# Designing a nanobody against a GIY-YIG domain-containing protein

Target, a bacterial GIY-YIG domain-containing protein: MKSPCVYILSSKTKVLYIGVTSDLEARLWQHKQKKIPGFTTKYDITTLVHLELLPDMMQAIAREKQLKGWVRAKKIALILEHNPHWEDLSESWYRNSIIIPRDPSTSSG

Starting nanobody binder, numbered sequentially along the chain: QVQLVESGGGVVQPGRSLRLSCAASGSTSLIFEMGWYRQAPGKQRELVASINTLFSRTNYADSVKGRFTISRDNSKNTMYLQMNSLKPEDTAVYYCYASATDRVLGPGSEVYDYWGQGTQVTVSS

The predicted pose of the binder on its target:
């Protein structure tokens, strides 16, 4: 299943990079191995701090363009709304949300 | 928004195999996790296996490790549970589940769970 998404990466000093992909795992691996030339390699921007899933790549690209037009303060506010502790979502999300069993009697669609 | 349909359950002898299928439809691009729970009569339901759809990471209950394998076919929005070396203790109703979000995925995000109707697996002589 391809997963169109828009993501924000952060450096240790909170320099931000906004990207779009349909294969998040492969793209994050490329960023962490510094195999994508340019801005993120120059500033060591590898921490996944924001993630949005979209229905298709057209919508993901449109959202990416929208976010790139925002001032820094607005981007930070968006990140903090859903990730108040600036966690690496590729690491902490795995440890907390995927392993915890869910009760079918308390969730239904 | 998401509908799940299981198939592949049945009655089999110990030591045999079954493959369960779960077809997902609707807003499937928003799913970040899928998997299987099971519930035997008089027991609490338990996680059997799960897969993260973004990072392709799997998790298995200890009781099924080495015997069961979860996998996906992205072209068909279908998830499978291959169940080998079945034992009478595996007898249960098996439920497919999926977890999805509205858009943003992170610690503070709303998560919505979706469940299938269940398929019976019976392992007996």
């Amino acid at each position: 299943m391809k997963s169109p998404c828009v993501y924000i990466l952060s450096s240790k000093t909170k320099v931000l990079y906004i990207g779009v992909t349909s294969d998040l795992e492969a793209r994050l691996w490329q960023h962490k191995q510094k195999k994508i030339p340019g801005f993120t390699t120059k500033y060591d921007i590898t921490t996944l701090v924001h993630l949005e899933l979209l229905p298709d790549m057209m919508q993901a690209i449109a959202r990416e363009k929208q976010l790139k037009g925002w001032v820094r303060a607005k981007k930070i506010a968006l990140i903090l709304e859903h990730n108040p502790h600036w966690e690496d979502l590729s690491e902490s999300w795995y440890r907390n949300s995927i392993i915890i069993p869910r009760d079918p009697s308390t969730s239904s669609g | 928004q998401v509908q799940l349909v299981e198939s592949g359950g049945g009655v089999v002898q110990p030591g045999r195999s079954l493959r369960l299928s779960c077809a997902a439809s609707g807003s499937t691009s928003l799913i970040f996790e899928m998997g299987w729970y099971r519930q035997a009569p008089g027991k609490q339901r338990e996680l059997v296996a799960s897969i993260n759809t973004l990072f392709s990471r799997t998790n298995y209950a200890d009781s099924v490790k080495g015997r069961f394998t979860i996998s996906r076919d992205n072209s068909k929005n279908t998830m499978y549970l291959q169940m080998n070396s079945l034992k009478p203790e595996d007898t249960a109703v098996y439920y497919c589940y999926a977890s999805a979000t509205d858009r943003v995925l992170g610690p503070g995000s709303e998560v919505y769970d979706y469940w299938g109707q269940g398929t019976q697996v019976t392992v007996s002589s």

All structures and binding effects here are computed predictions, not experimental findings.

## Mutant 1

Q: Can you tell me if Phe55→Leu, Ser99→Arg and Val111→Thr compromise binding?

A: They don't; they are predicted to strengthen it, and all three are kept. In CDR2, the smaller Leu55 gives up target Leu24 and Leu28 but still touches Glu25, Ser90, Trp93 and Tyr94. In CDR3, Arg99 adds a hydrogen bond to the backbone of target Ile100, a possible source of the gain. Position 111 makes no stable contact either way.

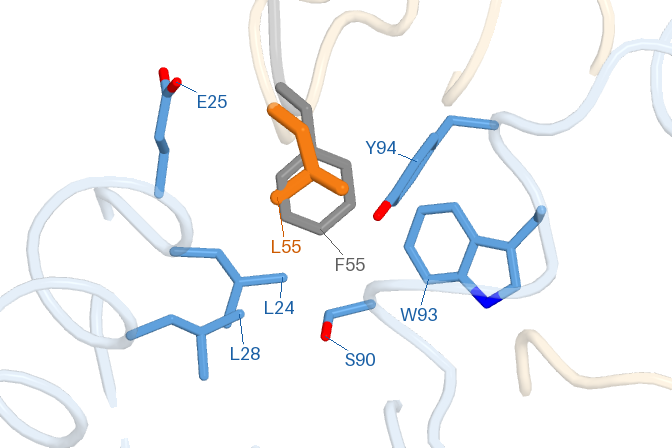
Phe55→Leu near target Leu24, Glu25, Trp93 and Tyr94, with the old side chain gray, the new one orange and target residues blue. Dashes in these pictures mark polar contacts in a single prediction; only those that persist from model to model count as bonds in the text.

## Mutant 2

Q: Which way does affinity move with Ser29→Pro, Arg57→Ile and Val104→Tyr?

A: Upward, by prediction, making this the best design so far. Tyr104 meets target His50, Glu52 and His82 as valine did, but its broad ring may cover them better. Ile57 loses arginine's hydrogen bond to target Tyr94 while keeping a nonpolar contact with it. In CDR1, Pro29 lets go of target Pro55.

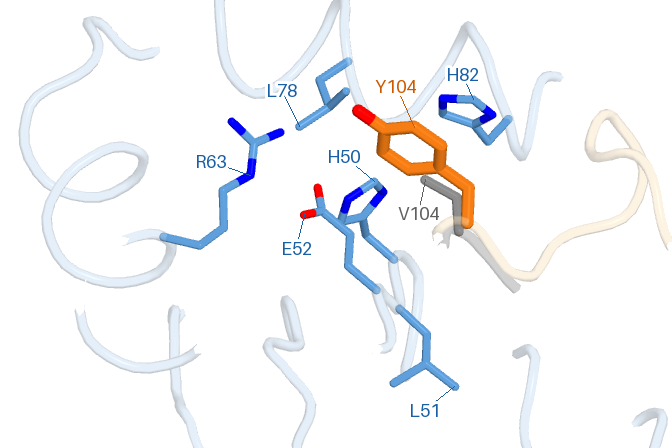
Val104→Tyr near target His50, Glu52 and His82.

## Mutant 3

Q: Were the binder to carry Ile57→Phe, Tyr97→Asn and Ser109→Thr, how would it fare?

A: Likely on par with the best design so far, which stays. The binder shifts, and Phe57 loses target Tyr94. Thr109 rests against target His82 in place of serine's hydrogen bond, and Asn97 drops a faint contact with target Ile99. These losses appear tolerable, at least together.

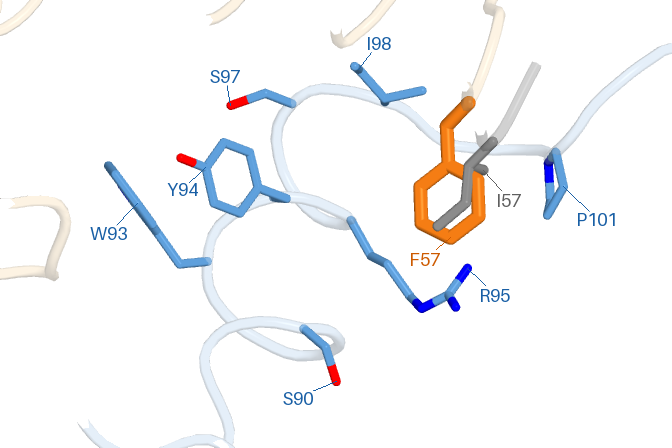
Ile57→Phe near target Trp93 and Tyr94.

## Mutant 4

Q: What would you expect from Leu30→Asn, Ile57→Arg and Tyr104→Val?

A: Expect much weaker binding, so none is kept. Leu30 lies against target Leu53, Leu54 and Pro55, whereas polar Asn30 retains only Leu53. The pose shifts, and Arg57 hydrogen-bonds to the backbone of target Ser90. That bond apparently cannot offset the smaller nonpolar surfaces at binder positions 30 and 104.

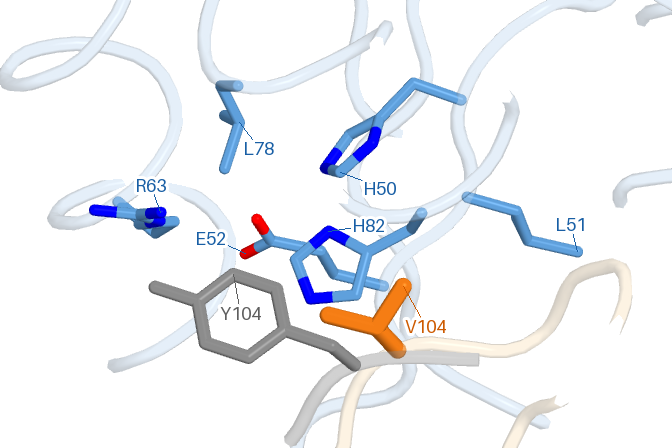
Tyr104→Val near target His50, Glu52 and His82.

## Mutant 5

Q: Do Leu30→Pro, Ile31→Thr and Tyr97→Arg compromise binding?

A: Yes, predicted binding suffers, and they are dropped. Like asparagine, Pro30 touches target Leu53 but misses Leu54 and Pro55, suggesting that leucine's reach matters. Thr31 and Arg97 only graze the target, much like the residues they replace.

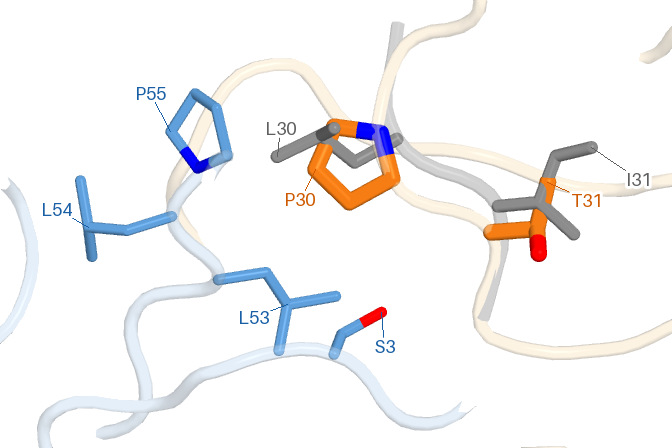
Leu30→Pro and Ile31→Thr near target Ser3, Leu53, Leu54 and Pro55.

## Mutant 6

Q: In which direction do Ile57→Arg, Ala100→Ser and Tyr104→Val move affinity?

A: Sharply downward in the prediction, so the best design so far stands. Arg57 and Val104 keep their predecessors' partners, and position 100 has none, but the binder shifts and its Leu47 loses target Ile98. Mutant 4 shares both reversions and that loss, which casts suspicion on the pair without separating them.

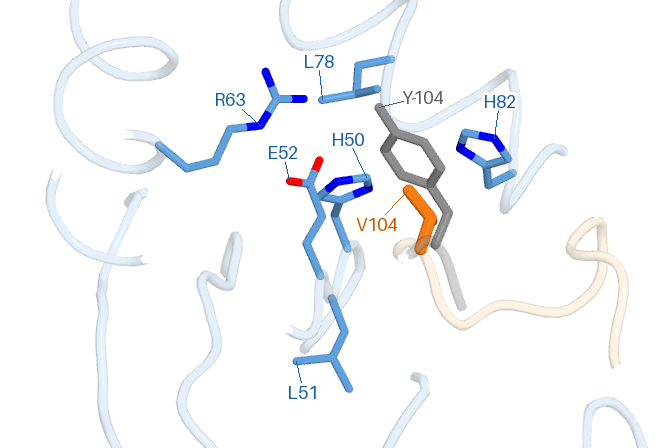
Tyr104→Val beside target His50, Glu52 and His82.

## Mutant 7

Q: With Pro29→Ser and Thr101→Val, how would the binder compare with the best design so far?

A: Likely better, and both are carried forward. The restored Ser29 touches target Pro55 and hydrogen-bonds to the backbone of Leu54 and Pro55; proline has no donor for such bonds. Val101 trades threonine's hydroxyl for a methyl and firms up a faint contact with nonpolar target Leu53. Either could explain the gain.

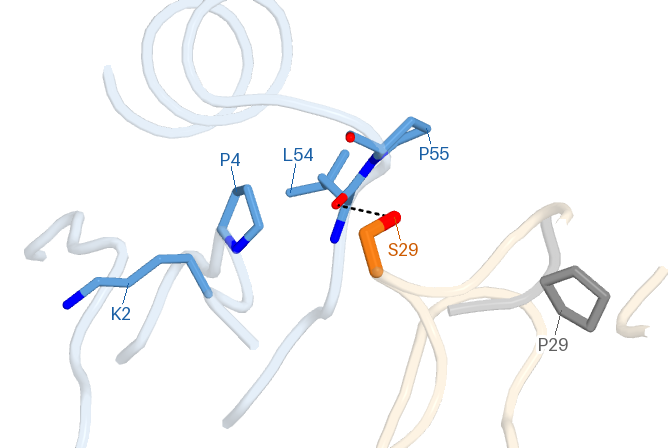
Pro29→Ser near target Leu54 and Pro55, with the old binder laid onto the new pose.

## Mutant 8

Q: What should you expect if Glu33→Tyr and Pro107→Val are applied?

A: Expect far weaker binding; neither is adopted. Tyr33 improves contact with target Ile99. However, Pro107 sits against target Asn83, Leu89 and Ile98, and valine keeps only Leu89. Proline's rigid ring may also shape CDR3, since nearby Tyr104 loses a contact it now makes with target Leu78.

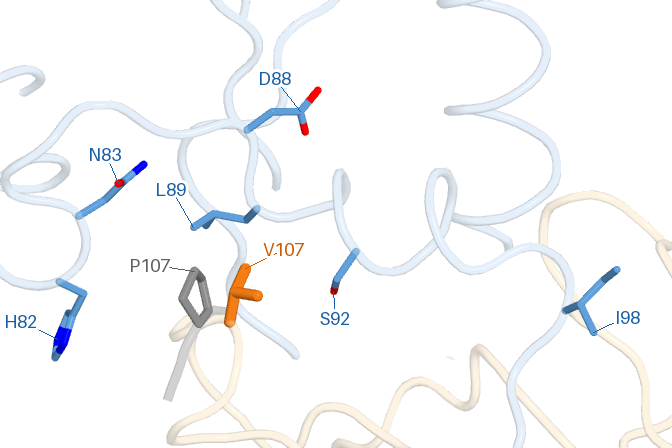
Pro107→Val near target Asn83, Leu89 and Ile98.

## Mutant 9

Q: Can you tell me if Phe32→Tyr, Tyr104→Val and Thr111→Tyr weaken binding?

A: Yes, they are predicted to, and they are set aside. Val104 is too short to reach target Leu78. Tyr32 leaves target Ile99 and just brushes Leu53, while position 111 still has no stable partner. Binder Arg99 also comes near target Arg102, a possible repulsion.

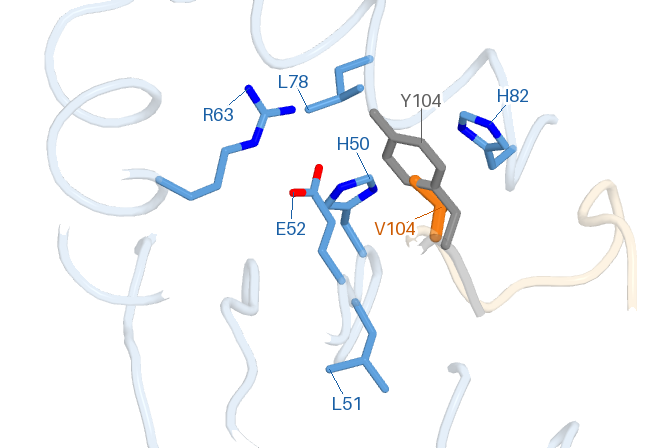
Tyr104→Val near target His50, Glu52, Leu78 and His82.

## Mutant 10

Q: Where does affinity go with Ser56→Asn, Tyr104→Pro and Pro107→Arg?

A: Steeply downward, by prediction, and nothing is kept. The model cannot place this mutant reliably, so its contacts are unknown. The substitutions replace Ser56, which hydrogen-bonds to target Glu25, and both rings that CDR3 sets around target His82.

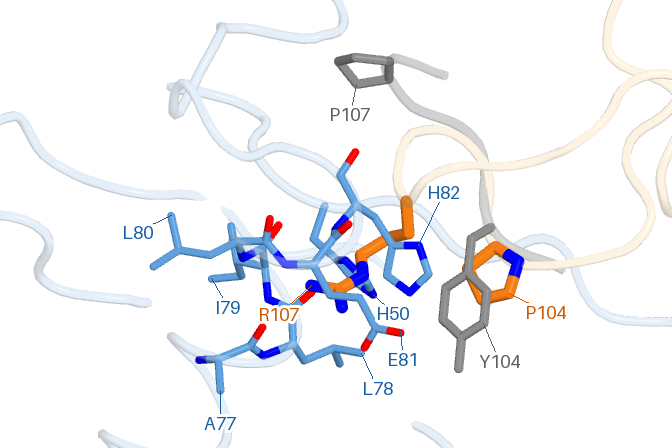
Tyr104→Pro and Pro107→Arg near target His50, Leu78 and His82, with the mutant laid onto the earlier design's pose.

## Mutant 11

Q: Were the binder to carry Tyr104→Ser, Ser109→Ile and Glu110→Leu, how would it do?

A: Likely much worse than the best design so far, which stays. Again, no trustworthy pose emerges. Of the three replaced residues, only Tyr104 steadily touches the target, so shrinking it is the leading suspect, though the others could alter the loop.

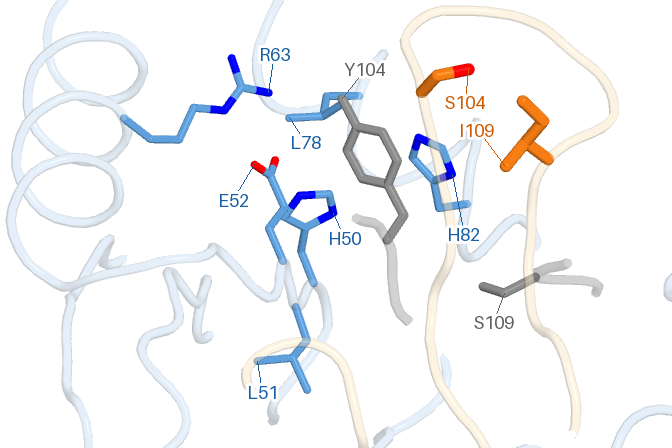
Tyr104→Ser and Ser109→Ile, shown with target His50, Glu52, Leu78 and His82, with the mutant laid onto the earlier design's pose.

## Mutant 12

Q: What would you expect from Gly106→Leu and Glu110→Asp?

A: Expect much weaker binding, so both are discarded. Gly106 skims target His82, Leu89 and Ile98. Leucine presses against His82, but binder Arg103 loses its salt bridge to target Glu52. Position 110 makes no stable contact either way, so the added bulk at 106 may be distorting CDR3.

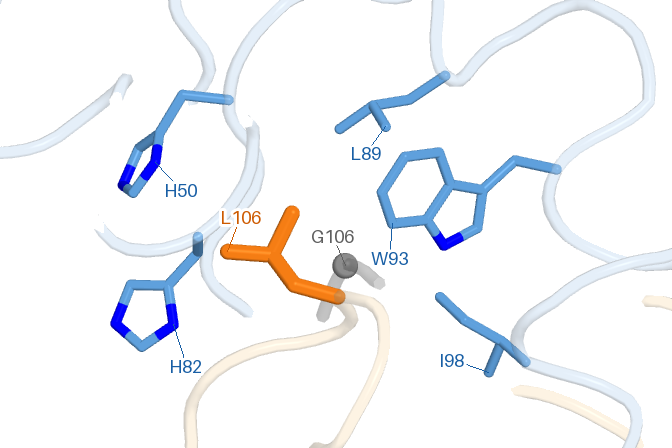
Gly106→Leu near target His82, Leu89 and Ile98.

## Mutant 13

Q: Is binding compromised by Leu30→Ile and Tyr104→His?

A: Yes, severely in the prediction, and neither is kept. Without a dependable pose, contacts cannot explain the drop. Isoleucine branches closer to the backbone than leucine, and histidine is smaller and more polar than tyrosine, so either might fit poorly.

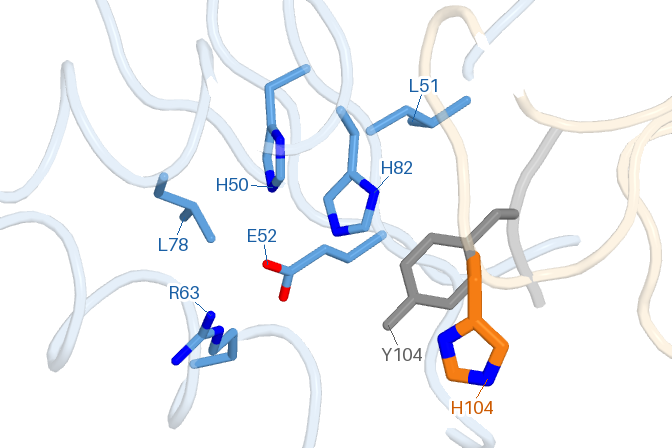
Tyr104→His near target His50, Glu52, Leu78 and His82.

## Mutant 14

Q: Which way do Leu55→Phe, Val101→Thr and Tyr104→Val move affinity?

A: Downward, as modelled, so these reversions are dropped. Phe55 adds target Leu28 and Tyr94, and Thr101 still touches target Leu53. Yet Val104 loses target Leu78, and binder Leu30 and Arg103 both lose target Leu54. Extra contacts at one position do not ensure a better interface.

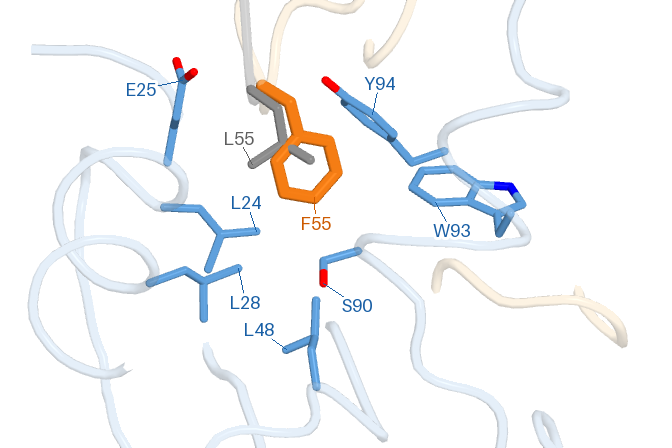
Leu55→Phe near target Leu24, Leu28, Trp93 and Tyr94.

## Mutant 15

Q: How would a binder carrying Phe32→Tyr and Arg103→Gln fare?

A: Likely level with the best design so far, which is retained. Gln103 replaces the salt bridge to target Glu52 with a hydrogen bond and keeps the backbone pairing with target Leu53. It also removes a positive charge near target Arg63, which may compensate. Tyr32 moves from target Ile99 to Trp93.

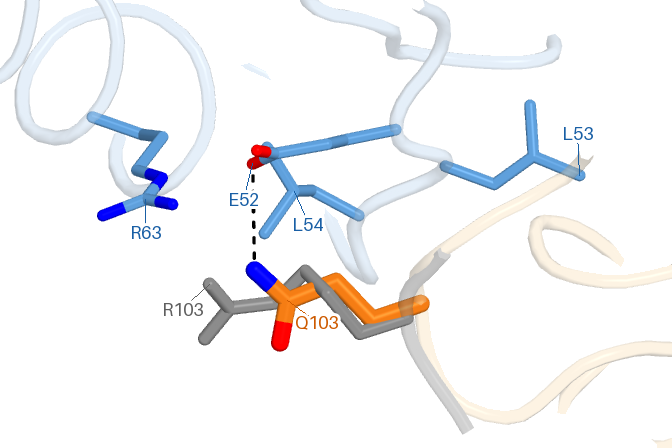
Arg103→Gln near target Glu52, Leu53 and Arg63.

## Mutant 16

Q: What would you expect with Ser56→Asp, Arg103→Lys and Ser109→Pro?

A: Expect far weaker binding; none is adopted. Asp56 loses the hydrogen bond to target Glu25, whose negative charge may repel it. Lys103 keeps the backbone pairing with target Leu53 but loses Glu52 while staying near positive Arg63. Pro109, like serine, has no stable contact, though it could constrain the loop.

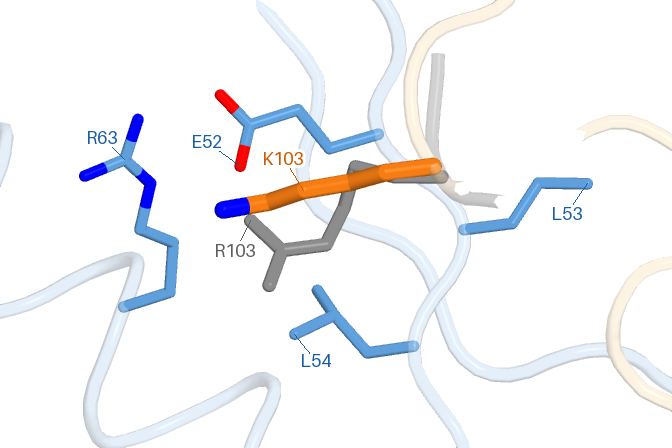
Arg103→Lys near target Glu52, Leu53 and Arg63.

## What the target wants

Mutant 7 is the best design overall, predicted to bind far better than the start, with moderate confidence in its interface. It carries Phe55→Leu, Arg57→Ile, Ser99→Arg, Thr101→Val, Val104→Tyr and Val111→Thr.

Final sequence: QVQLVESGGGVVQPGRSLRLSCAASGSTSLIFEMGWYRQAPGKQRELVASINTLLSITNYADSVKGRFTISRDNSKNTMYLQMNSLKPEDTAVYYCYARAVDRYLGPGSETYDYWGQGTQVTVSS

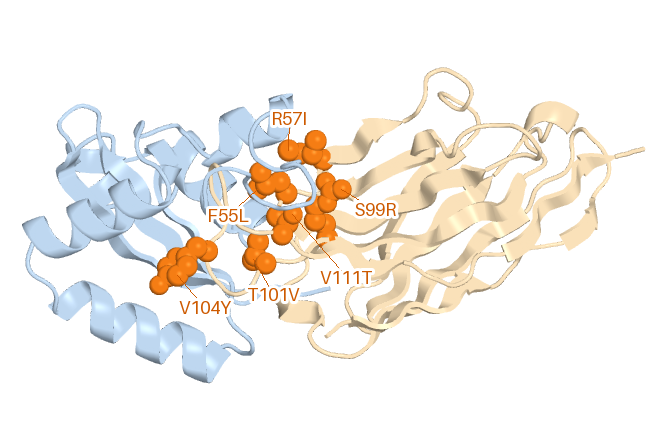
The final complex, with the target pale blue, the binder pale orange and side chains that differ from the start as orange spheres.

No substitution is tested alone, so individual preferences are inferences. In CDR3, the predictions favor tyrosine at 104, against target His50, Glu52, Leu78 and His82; every mutant that replaces it does worse. On either side, binder residues 103 and 105 pair with the backbone of the target strand at Leu53 and Leu51. Position 103 appears to need a side chain that engages target Glu52, whether arginine or glutamine. Gly106 and Pro107 seem to suit the surface around target Leu89 and Ile98.

Elsewhere, the predictions favor nonpolar Leu30 and Val101 against target Leu53, and Leu55 and Ile57 around target Trp93 and Tyr94. Serines at binder positions 29 and 56 supply hydrogen bonds at the edges.

They argue against a smaller residue at binder position 104, bulk at 106, replacing Leu30 or Pro107, an acid facing target Glu25, and a positive charge near target Arg63 that fails to reach Glu52.